# Editing a minibinder against a Paenibacillus DUF6794 protein

The target is a DUF6794 domain-containing protein from Paenibacillus hunanensis. Its binding site is mostly helical, mixing aromatic and aliphatic side chains with charged ones, chiefly acids.

Target sequence: MEKEKIVIDSLNELIDYILEHDLDEATKEKLREMDNTIGLHFSLGMYIRNHYELSDQIRVPNLLLEFKISWIKDEVERSGGNYKDALDSYEFWYPILTLDDEISDHITKKIWKKVRTE

Starting minibinder, 69 residues: MNKELMLKMAESFLENFEKKLDYFKENEEDFKKLSYDQYKEYLDDFEALEKKYERVKGFRDYLIEELKQ

Structure prediction before any mutation:
Amino acid sequence: MEKEKIVIDSLNELIDYILEHDLDEATKEKLREMDNTIGLHFSLGMYIRNHYELSDQIRVPNLLLEFKISWIKDEVERSGGNYKDALDSYEFWYPILTLDDEISDHITKKIWKKVRTE
Amino acid sequence: MNKELMLKMAESFLENFEKKLDYFKENEEDFKKLSYDQYKEYLDDFEALEKKYERVKGFRDYLIEELKQ
Repeated sequence: MEKEKIVIDSLNELIDYILEHDLDEATKEKLREMDNTIGLHFSLGMYIRNHYELSDQIRVPNLLLEFKISWIKDEVERSGGNYKDALDSYEFWYPILTLDDEISDHITKKIWKKVRTE
Repeated sequence: MNKELMLKMAESFLENFEKKLDYFKENEEDFKKLSYDQYKEYLDDFEALEKKYERVKGFRDYLIEELKQ
């Protein structure tokens, strides 16, 4: 059976779409009770990787840019470091890590945190 | 390059990967109850994560050696 890929080229828009269309209230309640997102890599994360074009720079160039910006911002805040260190970290790790995994895990964590605070 | 920062990041990535790998192993019997295609997809993802783990571990080891100089 052929699957049609969904293209949403904004990180926040994709997160909101998933919350509205892909998660029922029972699933959201389970998320609220979780202490971490480790197991979600294989469940919600796998779903996200399969249904959205996370690594296709031609179809989701803004989503990919937003992820890079989010990485850099997070590293500046976490480390107390400067922008150059954060940018260097992205440039070093980006080709080593699996982009689909990193973006889907990032989205999963954002969804988890959002559900816990709503 | 801030090698101390990169080493700290490598160790954080490896810890996270280890937890995911352990999660798969702890739940593999449940995953095997799924359709063959679904189980195979999870297994392929697990095996890719194993390869990524080894790749990052190699860079962690490199950074440790560099910081001894």

All structures and outcomes here are computed, with nothing measured in a lab. Each mutant is compared with the parent sequence, the best design so far, and its edits are carried forward only where stated. Residues belong to the binder unless marked as the target's.

## M9Y and N16F

How would M9Y with N16F change the interaction? It is predicted to weaken greatly. Met9 lies against target Trp71, Ser89 and Trp93; the stiffer tyrosine loses Trp71 while hydrogen-bonding to target Glu75. Phe16 meets target Ile38, which Asn16 only grazes.

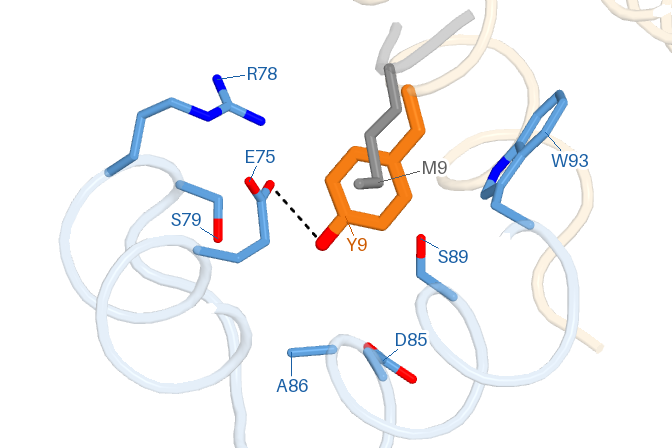
M9Y near target Glu75, Ser89 and Trp93, with the old side chain gray, the new one orange and target residues blue. The close-ups each come from a single predicted structure, whose polar contacts are dashed; a bond that most other predictions lack is treated as absent in the text.

## A10G and Y42A

Suppose someone swaps in A10G and Y42A. Is that an upgrade? No, the prediction is more of a wash. Position 10 largely withdraws from target Trp93, and position 42 from target Phe42 and Met46. Phe31 and Asp45 now reach target Phe42, perhaps compensating.

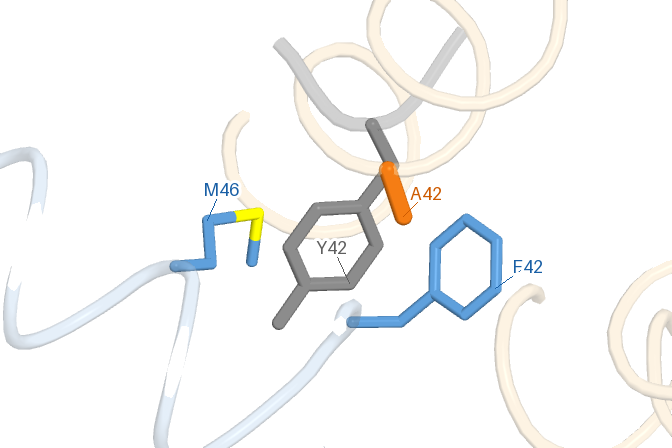
Y42A beside target Phe42 and Met46.

## F24W and D45W

How do F24W and D45W affect the favorability of binding? It drops sharply in the prediction. Position 24 keeps its contact with target Phe42. Trp45 adds packing and a hydrogen bond to target Asp101 but lacks Asp45's salt bridge to target Arg49, a possible cost.

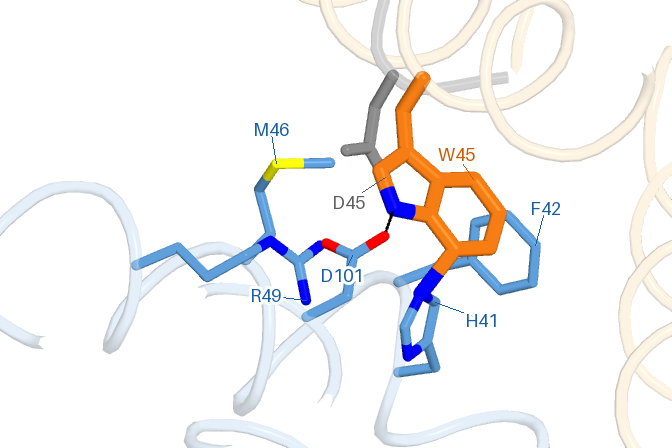
D45W among target His41, Phe42, Met46, Arg49 and Asp101.

## Y23D and F46I

Is binding enhanced by Y23D with F46I? No, it is predicted to diminish. Tyr23 covers target Gly39 and Phe42, whereas the short, charged aspartate hardly reaches this nonpolar patch. Ile46 engages target Phe42 more than Phe46 does.

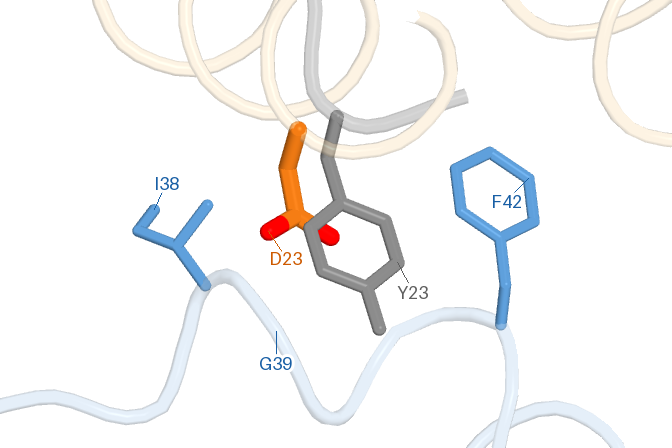
Y23D near target Ile38, Gly39 and Phe42.

## M1F and A10I

Do M1F and A10I hurt or help? They hurt predicted binding badly. Position 1 still meets target Phe92 and position 10 target Trp93, while Lys52 leaves target Leu97. These contacts do not explain so large a drop.

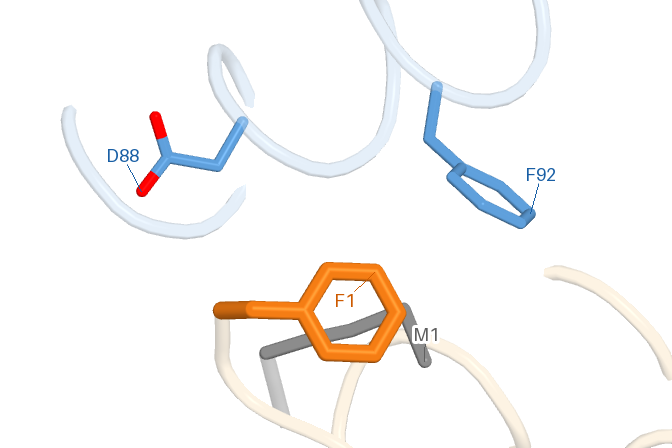
M1F beside target Asp88 and Phe92.

## M6H and Y23G

Can you tell whether M6H with Y23G damages the interface? Yes, binding is expected to suffer. His6 keeps target Phe92 but trades target Asp88 and Ser89 for Trp93. Glycine removes the Tyr23 ring, leaving no stable contact there.

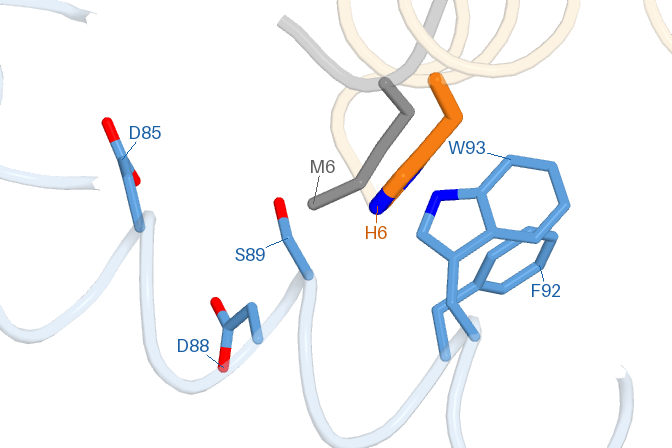
M6H near target Asp88, Ser89, Phe92 and Trp93.

## F13G and F24L

How would F13G with F24L alter the interaction? It would be much weaker, as modelled. Phe13 nestles against target Trp71, Trp93 and Leu97, and glycine abandons them, probably exposing hydrophobic surface. Leu24 preserves the contact with target Phe42.

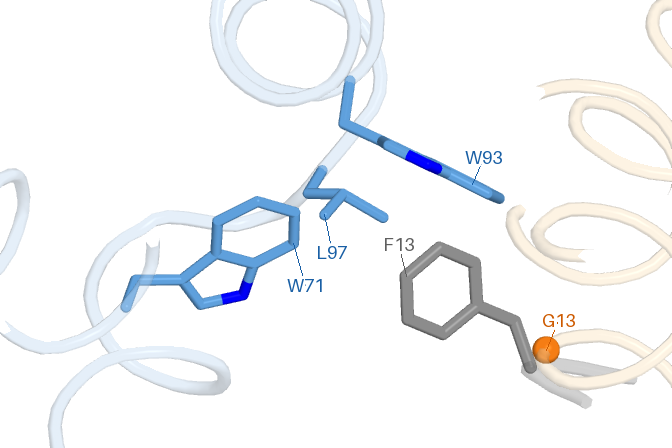
F13G among target Trp71, Trp93 and Leu97.

## L5T and K20R

Would swapping in L5T and K20R be an upgrade? No, a large predicted downgrade. Thr5 loses leucine's contact with target Asp85, and Asn2's hydrogen bond to that acid also goes. Arg20 retains lysine's salt bridge to target Asp105 and adds a hydrogen bond to target His41, so its contacts show no obvious fault.

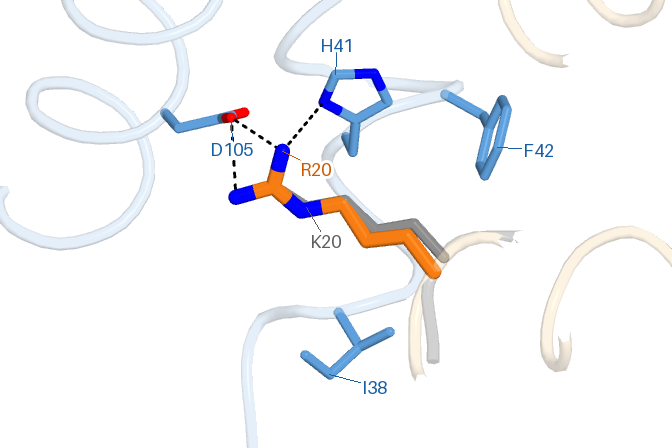
K20R near target Ile38, His41 and Asp105.

## N2H and A10V

What happens to the favorability of binding with N2H and A10V? It is computed to fall steeply. His2 touches target Asp85 without asparagine's hydrogen bond. Val10 still meets target Trp93, but Met9 loses that ring, possibly through crowding by the branched valine.

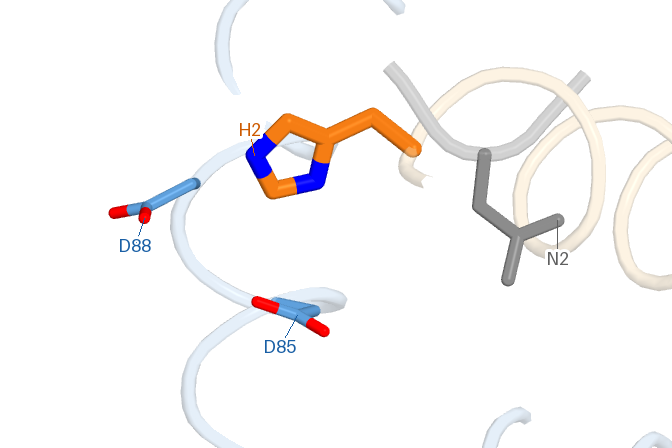
N2H beside target Asp85 and Asp88.

## F46L and R55E

Do F46L and R55E enhance binding? No, predicted binding is diminished. Leu46 loses a faint contact with target Phe42. Glu55 cannot donate arginine's hydrogen bond to the target Ile96 backbone, and Lys52 loses its salt bridges to target Asp101 and Glu102. Negative charge may suit this acidic region poorly.

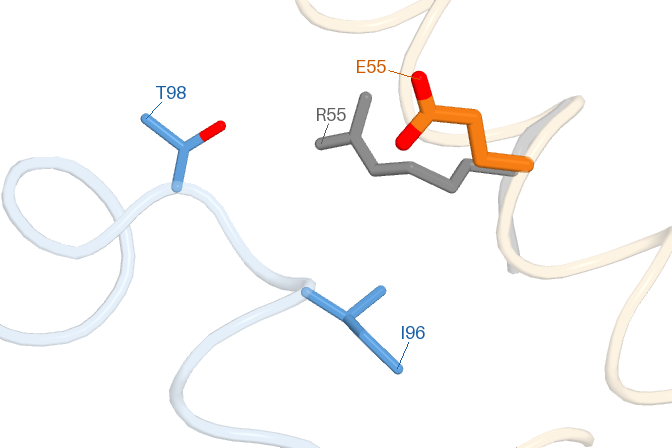
R55E near target Ile96 and Thr98.

## M6R and F46L

Do M6R and F46L hurt or help? They help predicted binding, and this mutant becomes the parent sequence. Where Met6 merely rests against target Asp88, Arg6 forms a salt bridge, also keeping target Phe92 and gaining a backbone hydrogen bond to target Trp93. Leu46 makes no lasting contact, though neither edit is tested alone.

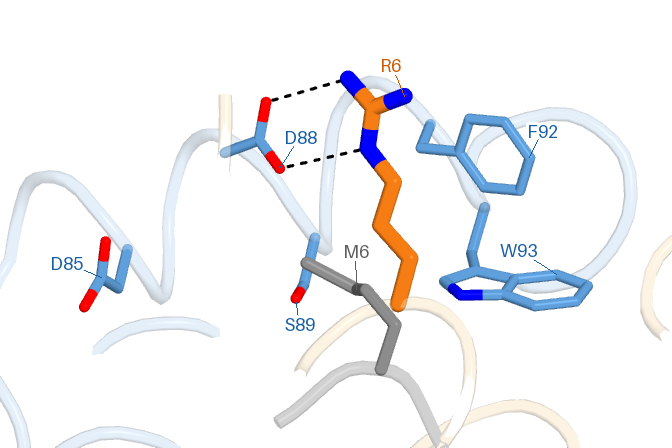
M6R among target Asp88, Ser89, Phe92 and Trp93.

## Y23A and L63P

Does Y23A with L63P damage the interface? Yes, modelled binding suffers. Ala23 keeps target Gly39 but falls short of target Ile38 and Phe42. Position 63 still touches target Phe92, although proline may strain the second helix. Arg6 also loses its salt bridge.

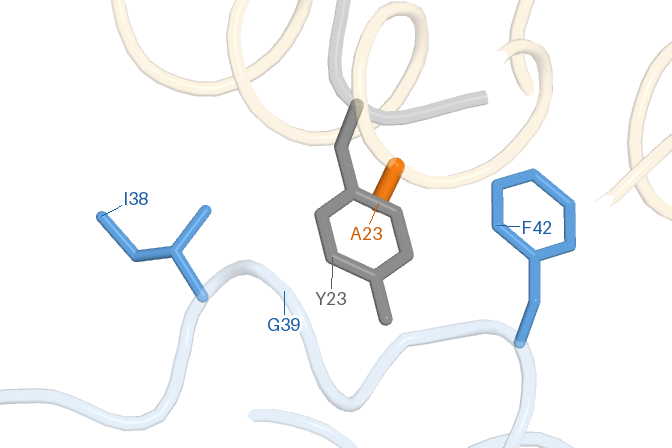
Y23A beside target Ile38, Gly39 and Phe42.

## R6Q and F59V

How would R6Q with F59V change the interaction? It is predicted to strengthen, and both edits join the parent sequence. Gln6 gives up the bridge to target Asp88 but hydrogen-bonds to target Ser89 and Trp93. The smaller Val59 keeps target Trp93 and exchanges target Ile96 for Phe92. Either edit could supply the gain.

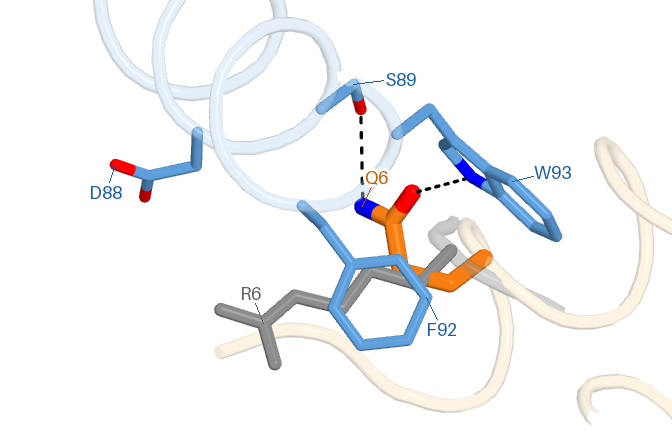
R6Q near target Asp88, Ser89, Phe92 and Trp93.

## M1F and M9L

Suppose M1F and M9L go in. Is that an upgrade? No, a predicted downgrade. Phe1 meets target Phe92 as methionine does. Leu9 keeps target Trp93 but trades target Trp71 and Ser89 for Glu75, suggesting that a branched chain fits less well.

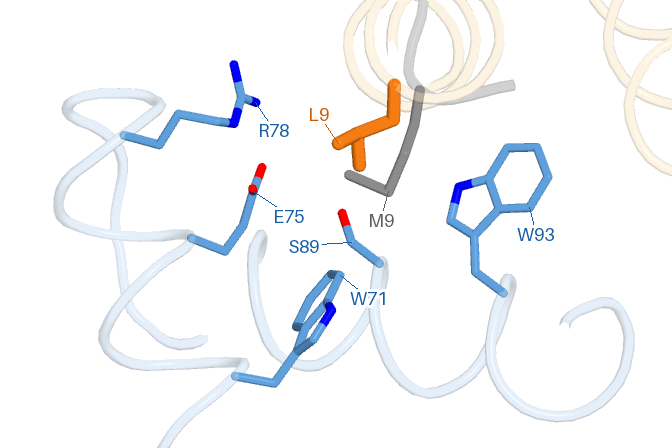
M9L among target Trp71, Glu75, Ser89 and Trp93.

## K52R and V56A

How is the favorability of binding affected by K52R and V56A? It is predicted to plunge. In the parent sequence, Lys52 pairs with target Asp101 and Glu102, while Val56 sits against target Trp93 and Ile96. The mutant cannot be placed reliably on the target, so the cause is unclear.

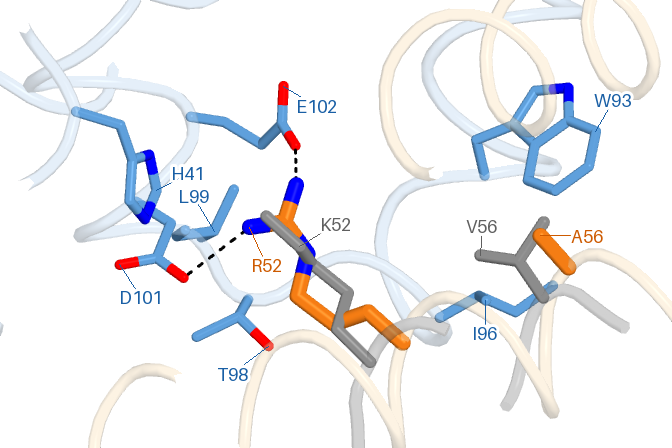
K52R and V56A with target Trp93, Ile96, Asp101 and Glu102.

## Y23P and L49F

Is binding enhanced by Y23P with L49F? No, it is expected to decline. Pro23 retains only target Gly39 and may distort the first helix. Phe49 reaches target His41 and Phe42, where leucine makes little contact, yet the pair still falls short.

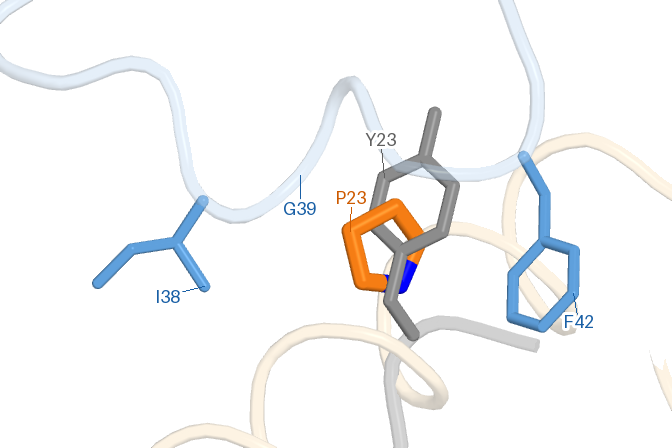
Y23P near target Ile38, Gly39 and Phe42.

## F17W and Y23F

Do F17W and Y23F help or hurt? They hurt computed binding. Phe17 only brushes target Glu102, while Trp17 leans on target Leu97. Phe23 keeps target Gly39 and Phe42 without the hydroxyl. Phe13 and Lys52 both lose target Ile96, perhaps displaced by the larger tryptophan.

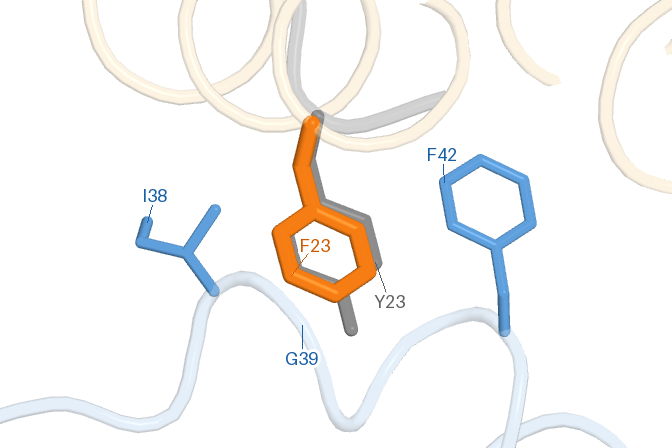
Y23F beside target Ile38, Gly39 and Phe42.

## N16F and K19L

Can you tell whether N16F with K19L damages the interface? Yes, predicted binding suffers severely. Phe16 gains contact with target Ile38 and Leu19 keeps it, but Tyr42 and Asp45 leave target Met46. Both mutants containing N16F fare very poorly, casting suspicion on it without isolating it.

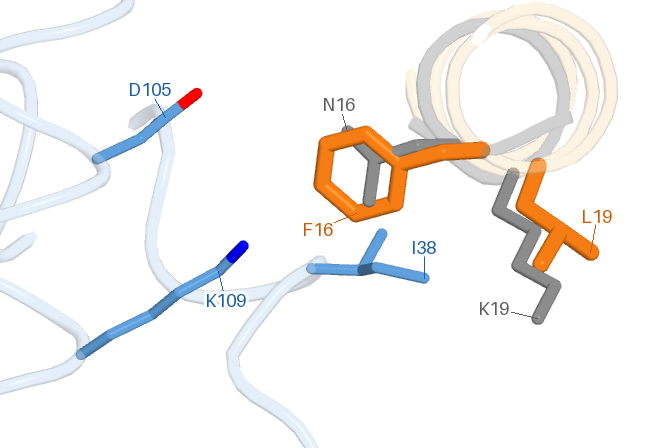
N16F and K19L near target Ile38, Asp105 and Lys109.

## M9K and K52S

How would M9K with K52S change the interaction? Little change is predicted, and the parent sequence stays. Lys9, long and unbranched like methionine, keeps target Trp71 and Trp93 and forms a salt bridge with target Glu75, though near the like-charged target Arg78. Ser52 loses the bridges to target Asp101 and Glu102. Gain and loss may cancel.

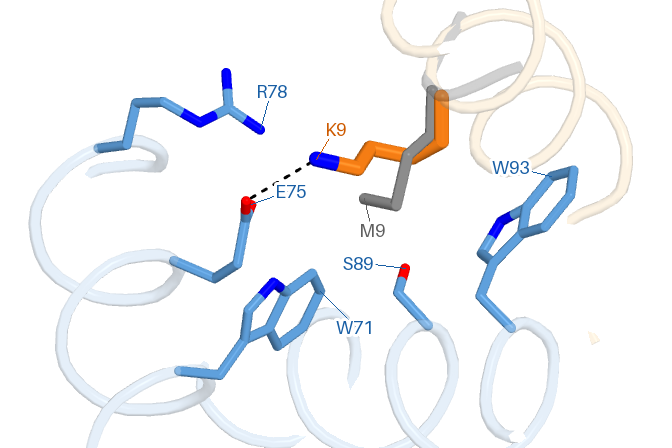
M9K among target Trp71, Glu75, Arg78 and Trp93.

## What this target wants from a binder

The best design carries M6Q, F46L and F59V relative to the start, and its predicted binding is far better, with a confidently modelled interface.

Final sequence: MNKELQLKMAESFLENFEKKLDYFKENEEDFKKLSYDQYKEYLDDLEALEKKYERVKGVRDYLIEELKQ

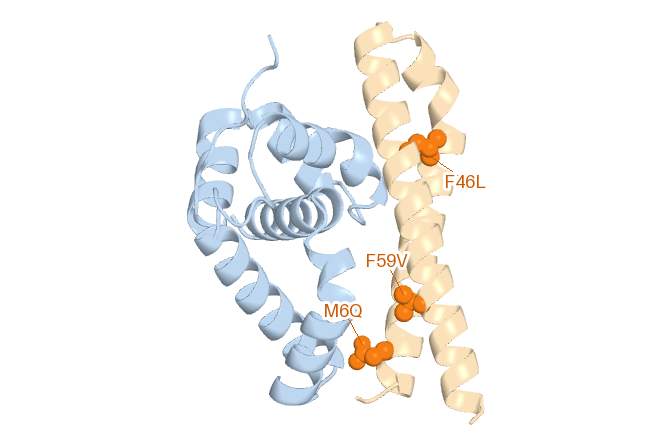
The final complex, with the target pale blue, the binder pale orange and side chains that differ from the start as orange spheres.

The predictions favor hydrophobic cover around target Phe92, Trp93 and Ile96, supplied by Phe13, Val56 and Val59, with hydrogen-bonding Gln6 alongside. Position 9 seems to prefer a long, unbranched side chain, and position 10 a small one. Over target Gly39 and Phe42 they favor Tyr23: every mutant replacing it fares worse.

Charged partners complete the interface, with Lys20 facing target Asp105, Asp45 facing target Arg49, and Lys52 facing target Asp101 and Glu102, although Lys52 is dispensable alongside M9K.

Because edits come in pairs, individual preferences remain inferences. The predictions argue against stripping the rings from positions 13 and 23, branching at 10, bulky aromatics at 16 and 45, an acid at 55, and proline within either helix.